The binder covers a largely helical surface of VdeR, an efflux transporter transcriptional repressor from an unclassified Vibrio.

Target sequence: FGSKEKIWQAVSDAMDEFLQNYMAGLINEMPENTPSNRKIYLFMVRMLAFALVNPPPVQMIADSIRQDDNALFDYFLKSKDEFAEIFTSIFAQYNSEFPEAQFDQWESKWQMLIFAHGAVSLAPMMQETWPDIADNREQLLIKHWELFNTIMATQFRIAKEDMIHPSKLEDIVIDMCCTIDEAVN

Starting binder, a 66-residue minibinder: SISSDLRIIYEIFRILRRVFDDDDDDARKSFDSLLERLIPDSDSSPSMTRLLRKLLREYLEFRSDS

Modelled complex:
């Protein structure tokens, strides 16, 4: 019994599985002794770089919400429970170590989503913000990413000399084609 | 590559939106062609191959029921 909903679920499951495996791959790449605040910092700035280099996940989520397609959106909420376990563990460790400076994982995810969508929906305003590089989208995205980088470093207590500053955002995006397949199976 | 797989998933999503929401015959033909090209090609990643085979199965059942 094929149904429209089953087809939508297959597409949603594939994208969600990819994203979950990618996020797990980012976390697993970090040494176990990485401080909790640095682990969150790197995860956040590298996830934004991923979203800026690979627009389709952000575009698909936006299109699902705009179409008021509850089947896809409801599935993302269920998958977010499994995704939330990954984030919950990292944030719980950080919040226990820094009890005077706790952060909510959902608010931090919202910060990243705002920056990811802003680079698409407000693209002309990035050119006005950085007119000297207005004709170079790659450099505009790096400037945009560096704003987020500064915010995350400040939030998670990362000293300036410990921040990362890639010359290309692609350099901090993991190529996980083979790794993602092996992790799933 | 990561970029290639994500673009294919999003393109499938966009084509299916036109097939289901707009009842678009050109989108339906595009989806049929996409499946015919990608599924026989075993060079696709294992995750993409699983997606494409699942989509073919569910889509054929959908077509036969409608």
């Amino acid at each position: 019994f094929g149904s429209k909903e089953k087809i939508w679920q297959a597409v949603s499951d594939a994208m969600d599985e990819f994203l979950q495996n990618y996020m797990a791959g980012l976390i697993n790449e970090m040494p176990e002794n990485t401080p909790s605040n640095r682990k969150i910092y790197l995860f956040m700035v590298r996830m934004l770089a991923f979203a800026l280099v690979n627009p389709p996940p952000v575009q698909m989520i936006a299109d699902s919400i705009r179409q008021d397609d509850n089947a896809l959106f409801d599935y993302f909420l269920k998958s977010k429970d499994e995704f939330a376990e990954i984030f919950t563990s990292i944030f719980a460790q950080y919040n226990s170590e820094f009890p005077e400076a706790q952060f909510d994982q959902w608010e931090s995810k919202w910060q990243m989503l705002i920056f990811a969508h802003g680079a698409v929906s407000l693209a002309p305003m990035m050119q006005e913000t950085w007119p000297d590089i207005a004709d170079n989208r790659e450099q505009l995205l790096i400037k945009h990413w560096e704003l987020f980088n500064t915010i995350m470093a400040t939030q998670f207590r990362i000293a300036k000399e410990d921040m990362i500053h890639p010359s290309k955002l692609e350099d901090i995006v993991i190529d996980m084609c083979c790794t993602i397949d092996e992790a799933v199976n | 590559s990561i970029s290639s797989d994500l673009r294919i998933i999003y393109e499938i999503f966009r084509i299916l939106r036109r097939v289901f929401d707009d009842d678009d015959d050109d989108a339906r033909k595009s989806f049929d062609s996409l499946l015919e090209r990608l599924i026989p090609d075993s060079d696709s990643s294992p995750s993409m191959t699983r997606l494409l085979r699942k989509l073919l199965r569910e889509y054929l059942e959908f077509r036969s029921d409608s």

The binder's first helix lies along a hydrophobic strip that includes target Ile7, Trp8, Met15, Phe18 and Met60, bordered by polar Asp63, Gln67 and Asp69. Its third helix rests against the target's N-terminal helix. All structures and binding outcomes here come from computation, and none has been measured.

## Mutant 1: P40S

With P40S, the binder likely ranks above the starting design. Neither proline nor serine at this position in its second helix holds a target contact, so the interface offers no explanation. Ser40 is carried forward.

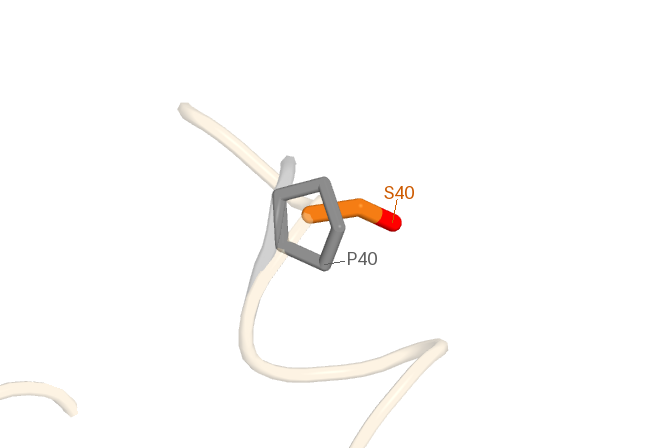
P40S, with no target residue near enough to draw; close-ups show the old side chain in gray, the new in orange and target residues in blue. Only one of the repeated predictions is pictured each time, with dashes for its possible hydrogen bonds; the discussion ignores those that don't recur across predictions.

## Mutant 2: R17I

R17I, placed in the best design so far, leaves predicted binding about where it was. In the first helix, Arg17 packs against target Trp8 and hydrogen-bonds to the backbone of Asp63. Isoleucine touches Trp8 and Gln67, while binder Arg14 gains a salt bridge to target Asp63, perhaps offsetting the lost bond. Arginine stays.

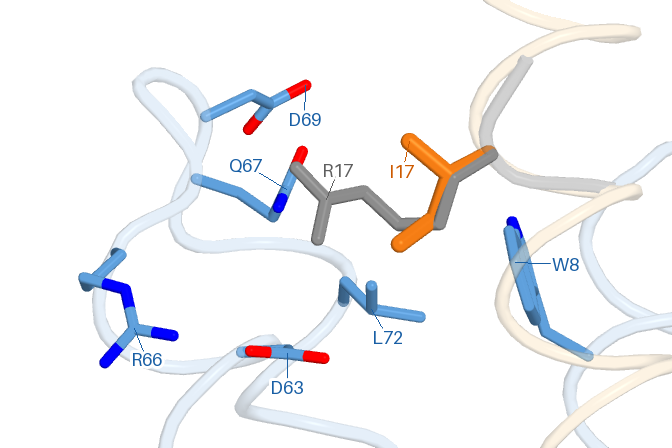
R17I beside target Trp8, Asp63, Gln67 and Asp69.

## Mutant 3: R14Q

The R14Q substitution is neutral for predicted affinity. Neither side chain engages the target steadily from this first-helix position, and binder Ile2 loses touch with target Asp175 at no evident cost. The change is dropped.

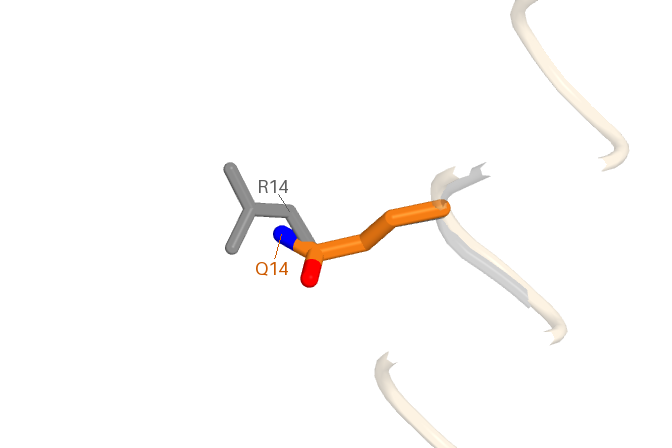
R14Q, with no target residue near enough to draw.

## Mutant 4: I2V, Y10T, R17E, E58Q

With I2V, Y10T, R17E and E58Q, the binder likely ranks far below the best design so far, and its placement becomes uncertain. Previously, Ile2 met target Phe18, Asp175 and Met176, Arg17 met Trp8 and Asp63, and Glu58 met Lys6 and Ile7. Binder Tyr10 lay across target Pro56, Gln59 and Met60 and hydrogen-bonded to Asp63, a reach threonine could hardly match. That is a plausible cost, but no single change can be blamed, and none is kept.

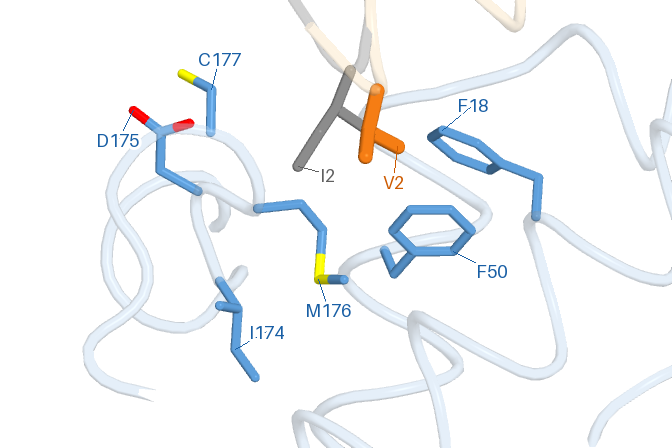
I2V, overlaid on the earlier design's pose, near target Phe18, Phe50, Asp175 and Met176.

## Mutant 5: R7Y, F13V, F20E, R50H

Together, R7Y, F13V, F20E and R50H shift predicted binding sharply for the worse, leaving no reliable bound model. Binder Arg7 only grazed target Pro56, and Arg50 paired with target Glu17. The phenylalanines did more: Phe13 nestled among target Trp8, Met60, Leu72 and Phe76, and Phe20 covered Lys4, Ile7 and Trp8. Shrinking one and charging the other probably undermines the hydrophobic center, though neither is tested alone. All are discarded.

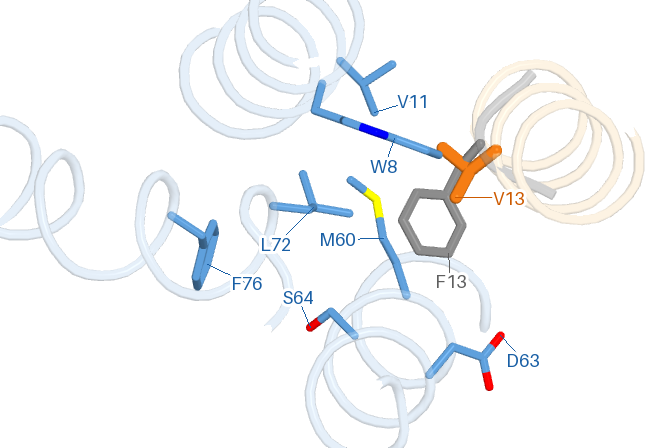
F13V among target Trp8, Met60, Leu72 and Phe76.

## Mutant 6: S3A, R7A, R17E, E58L

The S3A, R7A, R17E and E58L substitutions reduce predicted affinity. Ala3 cannot make serine's hydrogen bond to target Asn54, while Ala7 still brushes Pro56 and Leu58 still meets Lys6 and Ile7. Binder Glu17 stays on target Trp8 but trades the Asp63 backbone bond for one to Gln67. Its negative charge near Asp63 and Asp69 may hurt, as may the lost serine bond. The set is dropped.

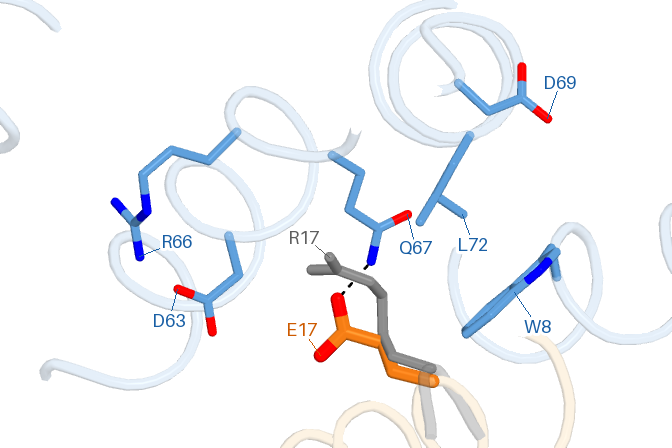
R17E near target Trp8, Asp63, Gln67 and Asp69.

## Mutant 7: D21N, Y59F, F62Y, D65E

With D21N, Y59F, F62Y and D65E, the binder likely ranks above the best design so far. Asn21 hydrogen-bonds to target Gln67, where aspartate had no lasting contact, and the longer Glu65 turns a glancing touch on target Ser3 into a hydrogen bond. The aromatic swaps in the third helix preserve packing, Phe59 on target Ile7 and Tyr62 on Ser3, Lys4 and Ile7. Binder Arg17 also gains a salt bridge to target Asp63, and Leu55 meets Val11. The added polar contacts may explain the gain, but credit belongs to the set, and all four are kept.

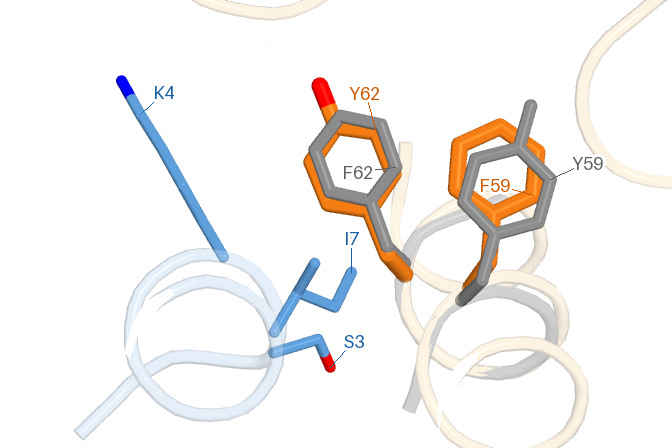
F62Y and Y59F beside target Ser3, Lys4 and Ile7.

## Mutant 8: L16Q

L16Q, placed in the best design so far, is predicted to weaken binding greatly. Leucine, in the first helix, packs against target Ile7 and Trp8. Glutamine hydrogen-bonds to Trp8 but lets go of Ile7, and binder Phe13, Arg17 and Phe20 all lose their packing on Trp8. A polar group here seems to unsettle the whole hydrophobic cluster. Leucine stays.

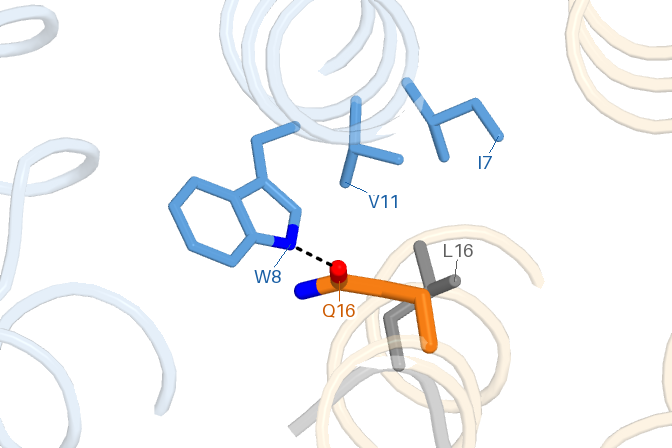
L16Q against target Ile7, Trp8 and Val11.

## Mutant 9: I2V

The I2V substitution leaves predicted affinity essentially unchanged. At the start of the first helix, isoleucine now touches target Tyr22 and Phe50, whereas valine finds Phe18 and Met176. This patch apparently accommodates either, which argues against valine alone causing the loss in mutant 4. Isoleucine is retained.

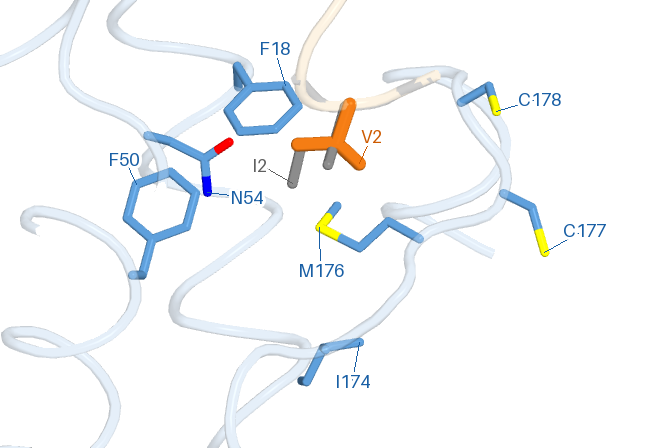
I2V near target Phe18, Phe50 and Met176.

## Mutant 10: R17I

With R17I in the present background, the binder likely ranks above the best design so far. Arginine's packing on target Trp8 and salt bridge to Asp63 go, and isoleucine touches only Gln67. Binder Arg50 also loses its pairing with target Glu17. In return, binder Phe13 reaches target Ser64, and Asn21 adds a hydrogen bond to Asp69. This change was neutral earlier, so context matters: perhaps Asn21 now serves the polar edge better with a smaller neighbor. Ile17 is carried forward.

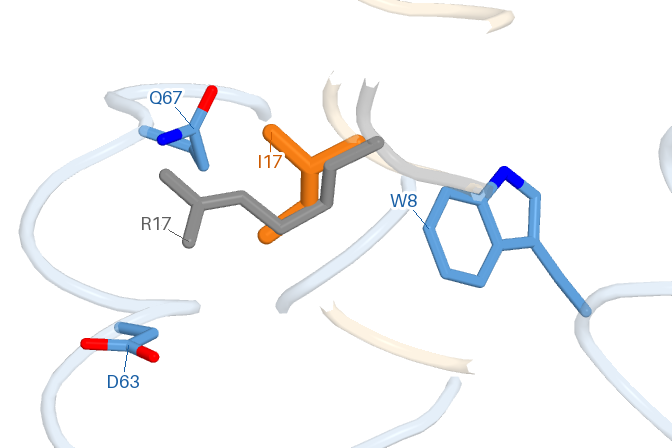
R17I with target Trp8, Asp63 and Gln67.

## Mutant 11: F31L

F31L shifts predicted binding unfavorably. Neither residue, in the second helix, has a steady target contact. Binder Asn21 loses its bond to target Asp69, while Arg50 regains Glu17. The effect looks indirect, possibly because the larger ring helps hold the binder's helices in place. Phenylalanine stays.

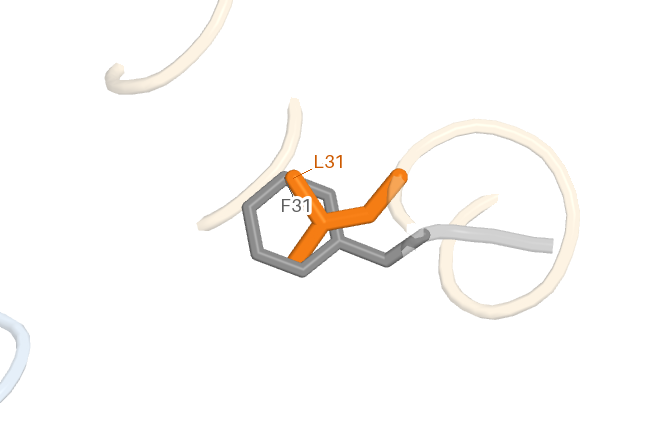
F31L, with no target residue near enough to draw.

## Mutant 12: D5N

The D5N substitution has little effect on predicted affinity. Both side chains lean on target Phe18 from the first helix, suggesting that the charge is unimportant, although binder Ile9 slips off target Met60. The change is not kept.

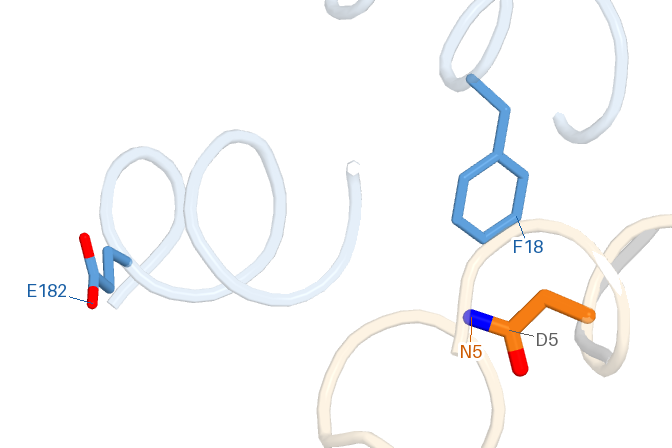
D5N near target Phe18 and Glu182.

## Mutant 13: L55I

With L55I, the binder likely ranks alongside the best design so far. Leucine, in the third helix, packs against target Ile7 and Val11, while isoleucine only skims these and Ala10. Looser contact seems tolerable with a similarly sized hydrophobic residue. Leucine remains.

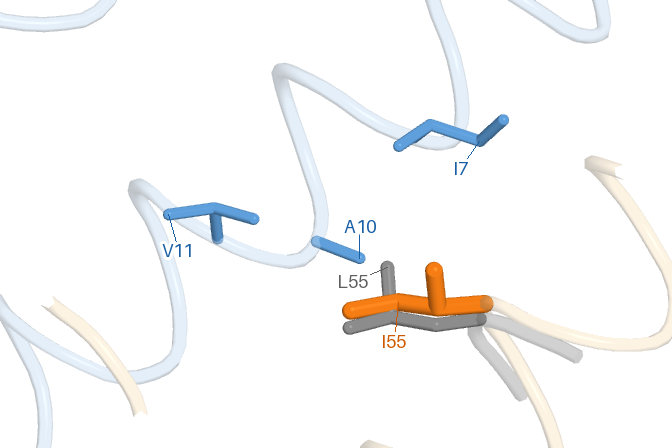
L55I facing target Ile7, Ala10 and Val11.

## Mutant 14: L16Y

L16Y, placed in the best design so far, makes predicted binding much worse, and the binder has no trustworthy position on the target. Tyrosine's ring and hydroxyl probably do not fit where leucine meets target Ile7 and Trp8. Taken with glutamine, this suggests a site needing a compact, nonpolar side chain. Leu16 stays.

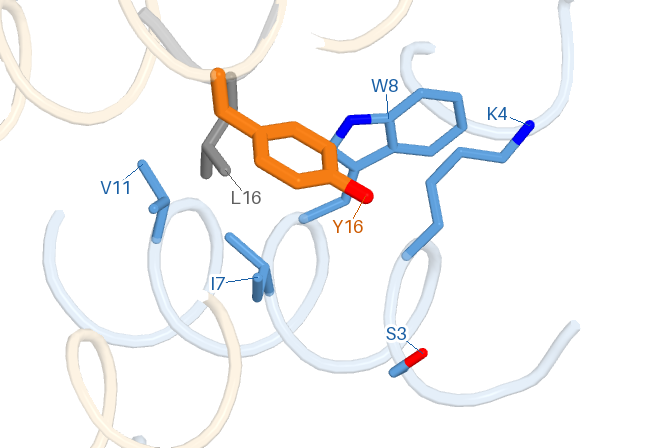
L16Y near target Lys4, Ile7, Trp8 and Val11.

## Mutant 15: I17R, L55Y, E58D, Y62L

The I17R, L55Y, E58D and Y62L substitutions greatly reduce predicted affinity, and no convincing complex emerges. Ile17 had touched target Gln67, Leu55 had met Ile7 and Val11, Glu58 Lys6 and Ile7, and Tyr62 Lys4. Arginine was accommodated at position 17 earlier, so suspicion falls on the third helix, where one side chain grows and two shrink, though their effects cannot be separated. None is kept.

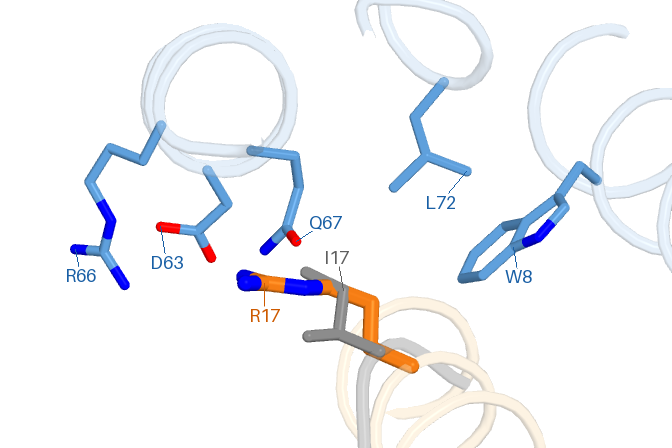
I17R near target Trp8, Asp63 and Gln67.

## What the target wants

The best design overall is mutant 10, carrying R17I, D21N, P40S, Y59F, F62Y and D65E. It is predicted to bind far better than the starting design, with a confidently modelled interface.

Final sequence: SISSDLRIIYEIFRILIRVFNDDDDDARKSFDSLLERLISDSDSSPSMTRLLRKLLREFLEYRSES

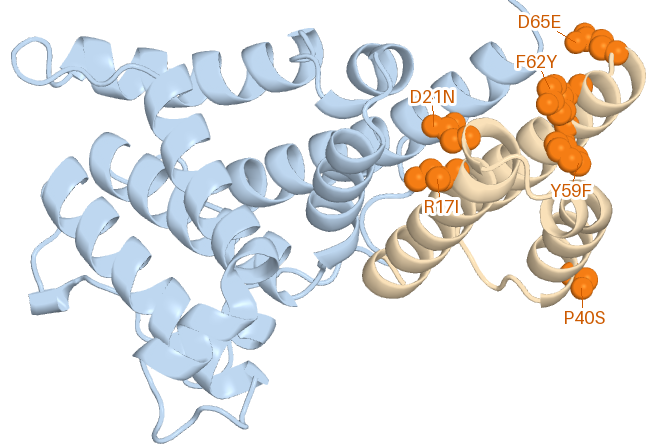
The final complex, target in pale blue and binder in pale orange, with side chains that differ from the start as orange spheres.

The predictions favor a hydrophobic first helix, with Leu16 against target Ile7 and Trp8 as the clearest requirement. Binder Phe13 and Phe20 flank it, and Tyr10 spans target Pro56 to Asp63. Large rings seem to suit these three positions, though they were only changed in groups. Binder Leu6 and Ile9, never varied, cover target Met15 and Phe18.

At the polar edge, the models favor binder Ile17 alongside Asn21, which bonds to target Gln67 and Asp69. The third helix does well with leucine or isoleucine at 55, aromatics at 59 and 62, and Glu65 reaching target Ser3. Binder positions 2, 5 and 14 tolerate the modest changes tried, while Phe31 and Ser40 are preferred despite making no steady contact.

The predictions argue against polar or bulky replacements for Leu16 and, less certainly, against stripping the first helix of its aromatics or putting an acid at position 17. An extra hydrogen bond is unlikely to repay disrupted packing around target Trp8.